Editing a nanobody against KhpA

The target is the RNA-binding protein KhpA from Bacillota: MKELLETIVFALVDEKDQVVITEEEDKDGNTVLKISAAPNDVGRIIGKNGNTITAIRKILRAYAVKQRKRVIVDVL

The starting nanobody, numbered sequentially along its chain, is: QLQLVESGGGLVQAGGSMRLSCAASRNADLGYVGWHRQAPGKQRELVAKIIVDETYYADSVKGRFTISRDNTKNTVYLQMNSLKVEDTAVYYCAALDVDEPKWYWGQGTQVTVSS

Modelled complex:
Amino acid sequence: MKELLETIVFALVDEKDQVVITEEEDKDGNTVLKISAAPNDVGRIIGKNGNTITAIRKILRAYAVKQRKRVIVDVL
Amino acid sequence: QLQLVESGGGLVQAGGSMRLSCAASRNADLGYVGWHRQAPGKQRELVAKIIVDETYYADSVKGRFTISRDNTKNTVYLQMNSLKVEDTAVYYCAALDVDEPKWYWGQGTQVTVSS
Repeated sequence: MKELLETIVFALVDEKDQVVITEEEDKDGNTVLKISAAPNDVGRIIGKNGNTITAIRKILRAYAVKQRKRVIVDVL
Repeated sequence: QLQLVESGGGLVQAGGSMRLSCAASRNADLGYVGWHRQAPGKQRELVAKIIVDETYYADSVKGRFTISRDNTKNTVYLQMNSLKVEDTAVYYCAALDVDEPKWYWGQGTQVTVSS
């Protein structure tokens, strides 16, 4: 899941060297992917009217279902 | 220039409730809004945030605090229930305007919880 998110985020941002994506498991067994990026790139990841982050969440959720996992996509 | 103005802070007894408001000075595409707090002698920490339609909470406030927004009023709220003395801090509203991508912070509002 982390590699898929990295591929998408790297395609969207200008400051690729500032992108950090971490993968953690929370108390409930969810996979939590956390995105850190340059301030201007956070706006690109979210997108106008939130459309970009919503699409990212939908893609990753669909991928996680195939792996019998639940995913949370958080932006720091 | 976007301005964020917090209100609703003050003194409350432990176990009580308080609602904070953060009004934005204009209609903006605020895809990322949140509340942070800074207690005396501590670093500023995230309390709660909304990224579009999903909410996130610090473990220390889960089940007690609720973040919400009213886009018709350009306002973000933090409902704080079952307040504890350790919730005493200055609470700051923060937001990212997606169309003018930079971070905006309010000046903060003091919340004091007495035993």

All structures and binding outcomes here come from computation, not measurement.

The first mutant is Y32R + D99S + K102E. In the binder's CDR1, Y32 lies against target I46, V75 and L76 and hydrogen bonds to the V75 backbone. In CDR3, D99 forms a salt bridge with target K48, while K102 has no stable contact. Predicted affinity is essentially unchanged, so the starting design remains the parent sequence, on which new edits are made. R32 only grazes the tyrosine's partners, and neither S99 nor E102 engages the target. The lost contacts may be dispensable, though the edits could also offset one another.

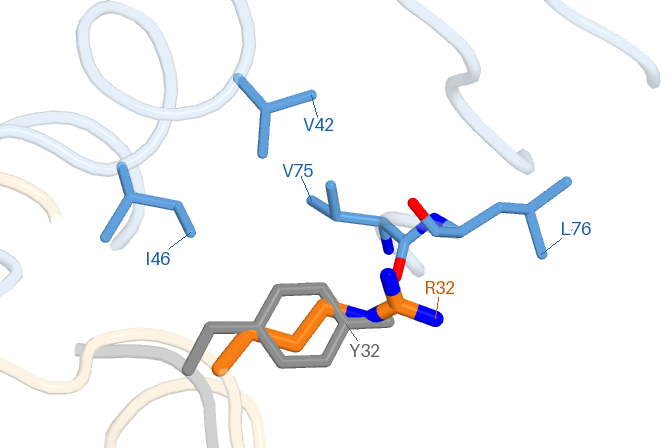
Y32R beside target V42, I46, V75 and L76, with the old side chain gray, the new one orange and target residues blue. Here and below, any dashes link polar atoms that lie close in one sampled model; the text counts only contacts that most of the models share.

W103Y replaces a CDR3 tryptophan that just brushes target P39. The mutant ranks about level with the parent sequence and is set aside. Y103 settles against P39, but binder Y32 loses its hold on target I46 and V75, so a gain and a loss may cancel.

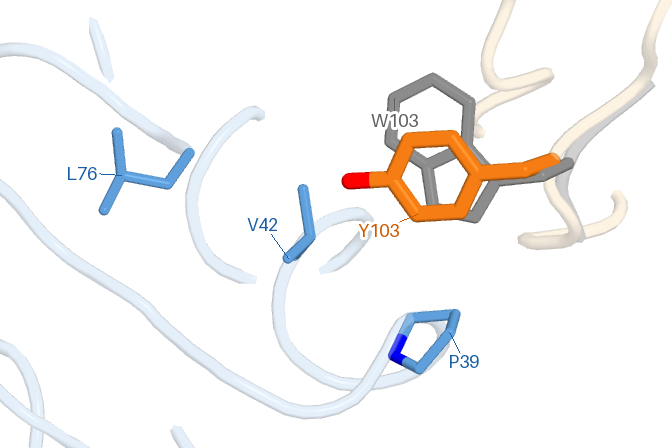
W103Y with target P39, V42 and L76.

In D29H + L96Y + W103I, the original D29 of CDR1 hydrogen bonds to the backbone of target N49, L96 of CDR3 rests on target V42, and W103 skims target P39. The predicted effect is strongly negative. The mutant cannot be placed reliably on the target, so there are no contacts to interpret, and no single edit can be blamed.

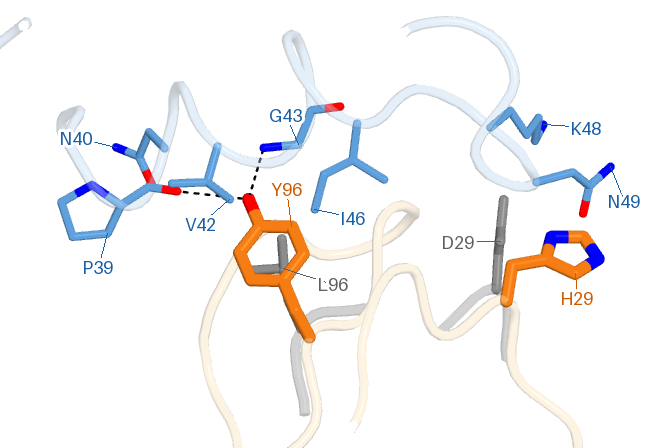
L96Y and D29H with target residues including V42, I46 and N49.

L96F puts an aromatic ring in place of the leucine on target V42. The predicted effect is neutral, and the parent sequence stands. F96 reaches target G43 as well as V42, while binder Y32 again loses its packing on target I46 and V75 and its backbone hydrogen bond. That loss may offset the wider coverage.

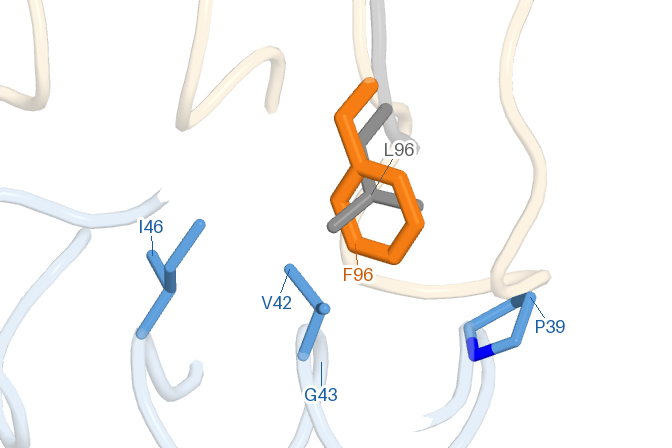
L96F with target P39, V42, G43 and I46.

Y32L + L96I + V98T changes the tyrosine on target I46, V75 and L76, the leucine on target V42, and a CDR3 valine on target I46 and G47. This mutant is predicted to bind about as tightly as the parent sequence and is not kept. L32 still touches I46 and V75, and I96 and T98 retain their predecessors' partners. This largely nonpolar patch seems to tolerate several side-chain shapes.

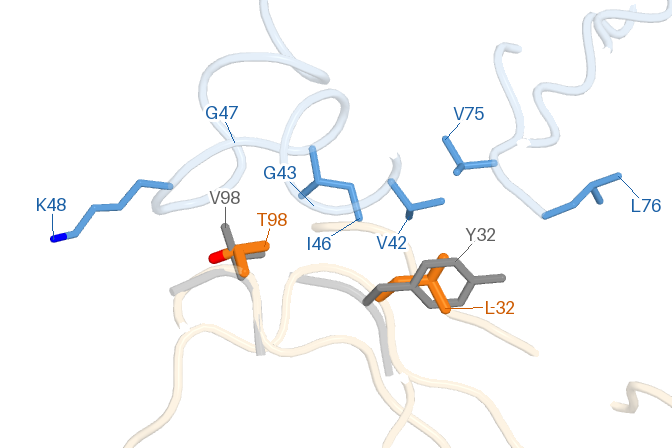
Y32L and V98T with target residues including I46, G47 and V75.

Y32M alters only the tyrosine that covers target I46, V75 and L76 and bonds to the V75 backbone. Predicted affinity is higher, and this mutant becomes the parent sequence. M32 packs against I46 and V75 without the hydrogen bond, and binder Y56 gains packing on target V73. A flexible, nonpolar methionine may fit these branched side chains better than a rigid ring does.

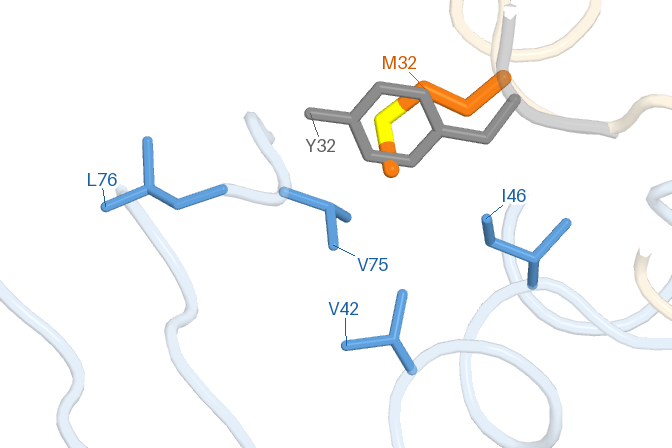
Y32M with target V42, I46, V75 and L76.

Y56E edits CDR2, where the tyrosine lies along target strand residues I72, V73 and D74 and hydrogen bonds to target R57 and the V73 backbone. The edit is expected to reduce affinity greatly. E56 gives up those contacts and puts a negative charge near D74, and binder D53 loses its salt bridge to R57. Both repulsion and lost packing probably contribute.

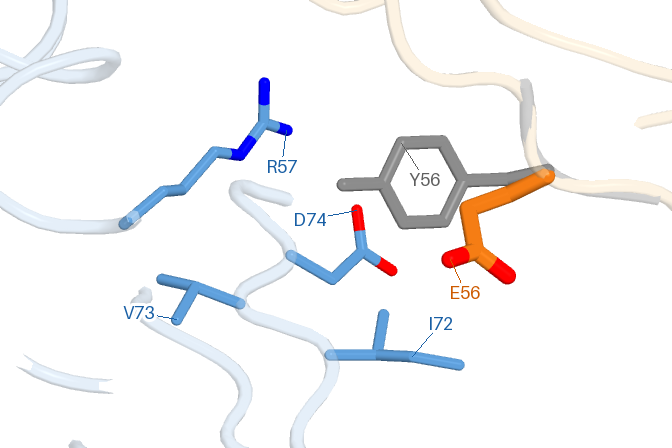
Y56E with target R57, I72, V73 and D74.

G31F adds a large side chain to CDR1, where glycine makes only glancing contact with target I46. The mutant ranks far worse. F31 leans on target N49, but binder D29 loses its bond to that residue's backbone, and binder Y56 no longer packs against target V73. The ring may crowd the target loop, or CDR1 may need the backbone freedom of glycine.

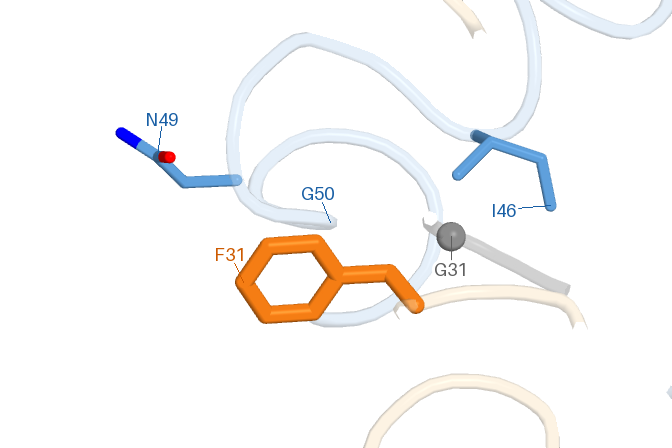
G31F with target I46, N49 and G50.

P101E replaces a CDR3 proline that sits against target N40. No real change in affinity is predicted, and the edit is not retained. E101 forms a salt bridge with target R44. Such pairs often yield little, because both charges must shed favorable interactions with water, and that may apply here.

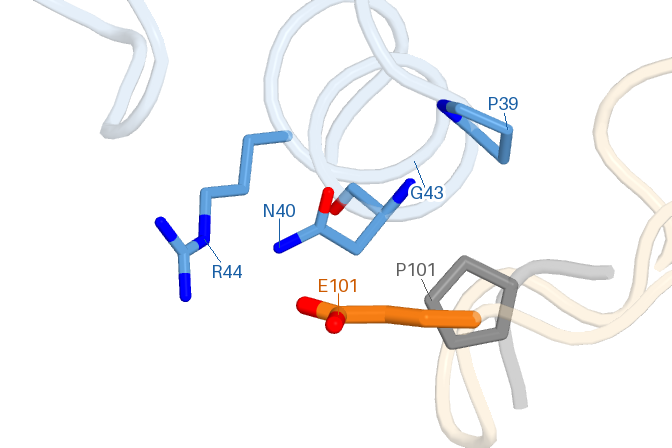
P101E with target P39, N40, G43 and R44.

D29Y exchanges the aspartate that hydrogen bonds to the backbone of target N49. The mutant is predicted to bind more weakly. Y29 lies against target N49 and G50 without that bond, and binder V98 loses contact with target G47. This loop appears better served by a short polar partner than by added bulk.

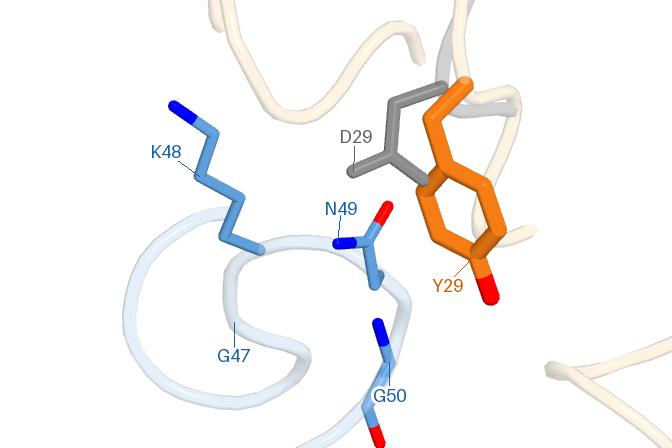
D29Y with target G47, K48, N49 and G50.

P101R substitutes arginine for the proline on target N40. The predicted effect is positive, and the edit joins Y32M in the parent sequence. R101 packs along target N40 and R44, despite sharing the latter's charge, and binder I51 gains contact with target I53. Since glutamate brought no gain, packing probably matters more here than charge pairing; the flat ends of two arginines can stack despite their repulsion.

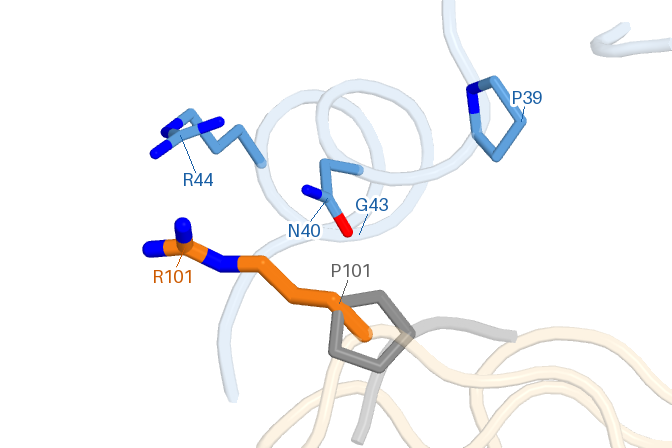
P101R with target P39, N40, G43 and R44.

R101K keeps the positive charge of the side chain lying on target N40 and R44 but changes its shape. Predicted affinity is lower, so arginine stays. The modelled binder adopts a different pose, with K101 against target E3 and L4 and its backbone bonded to target T7. Positive charge alone seems insufficient, though the contacts do not explain why the binder moves.

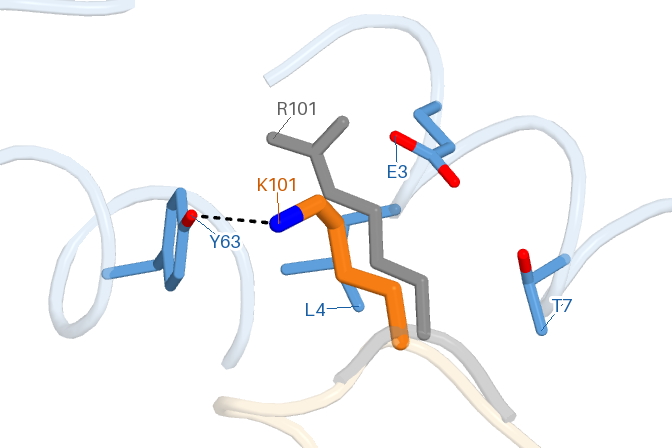
R101K with target E3, L4, T7 and Y63, the old binder overlaid on the new pose.

L96F again replaces the leucine on target V42, now in a binder carrying M32 and R101. The edit is expected to enhance affinity and enters the parent sequence. F96 spans target V42, G43 and I46, and binder R101 gains a hydrogen bond to the target N40 backbone, although binder I51 leaves target I53. The same edit was neutral earlier, so context matters. Perhaps M32 shares I46 with the ring more readily than Y32 did, but R101 could also be responsible.

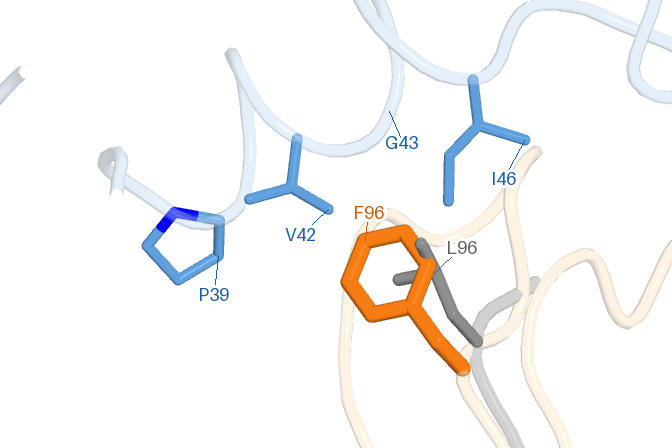
L96F with target P39, V42, G43 and I46.

M32Y + F96I + R101P changes the methionine on target I46 and V75, the ring on target V42, G43 and I46, and the arginine on target N40 and R44. Much weaker binding is predicted. Y32 now packs only against target L76, I96 against V42 and P101 against N40. Binder I51 also loses packing on target R57 and D74, and binder Y56 on target V73. The widespread loss of contact probably explains the drop, but it cannot be divided among the edits.

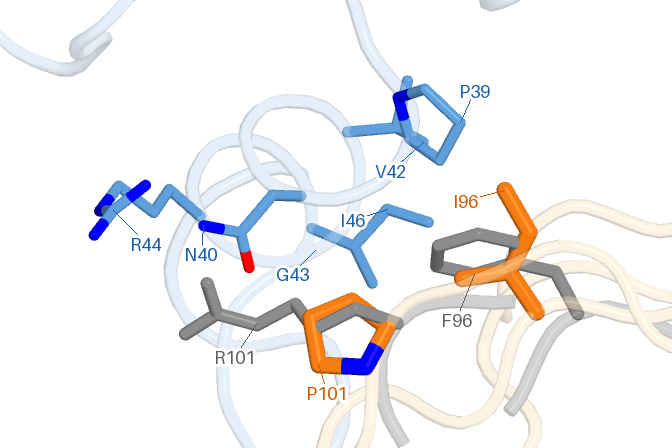
R101P and F96I with target residues including N40, V42, R44 and I46.

D99N removes the charge from a CDR3 aspartate that initially paired with target K48 but has no stable partner in the current parent sequence. Predicted affinity is far lower. The modelled binder shifts, leaving N99 in faint contact with target K66. The contacts do not explain this result, particularly as D99S was tolerated within the first mutant.

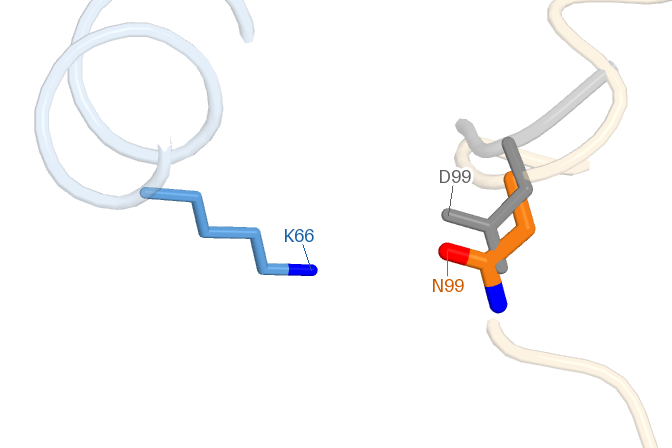
D99N with target K66, the old binder overlaid on the new pose.

I51V + Y56F + W103Y edits CDR2 and CDR3 together. I51 touches target R57, D74 and V75 and bonds to R57 through its own backbone. Y56 covers target I72, V73 and D74, with hydrogen bonds to R57 and the V73 backbone, while W103 has no lasting contact. The mutant ranks better, and all three edits are carried forward. V51 keeps the backbone bond and the V75 contact, and F56 rests on I72 and D74 without the tyrosine's hydrogen bonds. Y103 meets target P39 and bonds to the backbone of target L76, and binder F96 now reaches P39 too. These CDR3 gains may outweigh the CDR2 losses, but no edit is isolated here, and W103Y alone was neutral in the starting design.

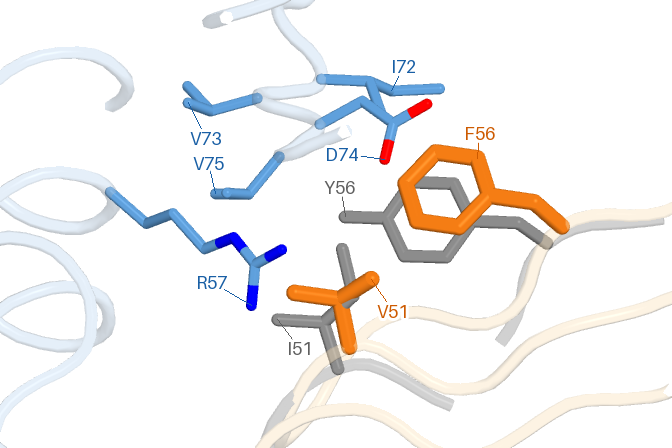
Y56F and I51V with target R57, I72, V73, D74 and V75.

The best design overall carries Y32M + I51V + Y56F + L96F + P101R + W103Y. It ranks far better than the starting nanobody, and its interface is predicted with confidence.

Its sequence is: QLQLVESGGGLVQAGGSMRLSCAASRNADLGMVGWHRQAPGKQRELVAKIVVDETFYADSVKGRFTISRDNTKNTVYLQMNSLKVEDTAVYYCAAFDVDERKYYWGQGTQVTVSS

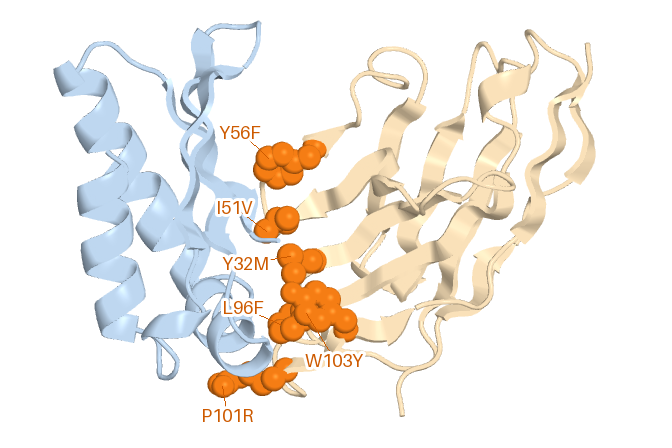
The whole final complex, with the target pale blue, the binder pale orange and side chains that differ from the start as orange spheres.

For KhpA, the predictions favor nonpolar coverage of target P39, V42, G43, I46 and V75, supplied by a flexible methionine at binder position 32, phenylalanine at 96 and valines at 51 and 98. Alongside these, they favor arginine at binder position 101, against target N40. The best design also uses tyrosine at 103 to reach target P39 and the L76 backbone, and an aromatic ring at 56 on target I72 and D74, where a hydroxyl appears optional.

Polar contacts retained from the start complete the modelled interface: binder D29 bonds to the target N49 backbone, and binder K49, D53 and E54 pair with target D74, R57 and R61, respectively, though these three salt bridges were not tested by direct edits. The predictions disfavor a negative charge at binder position 56, bulky rings at 29 or 31 beside the target's N49 loop, lysine at 101 and, for unclear reasons, asparagine at 99. They also favor judging side chains together, since an edit that is neutral in one parent sequence can help in another.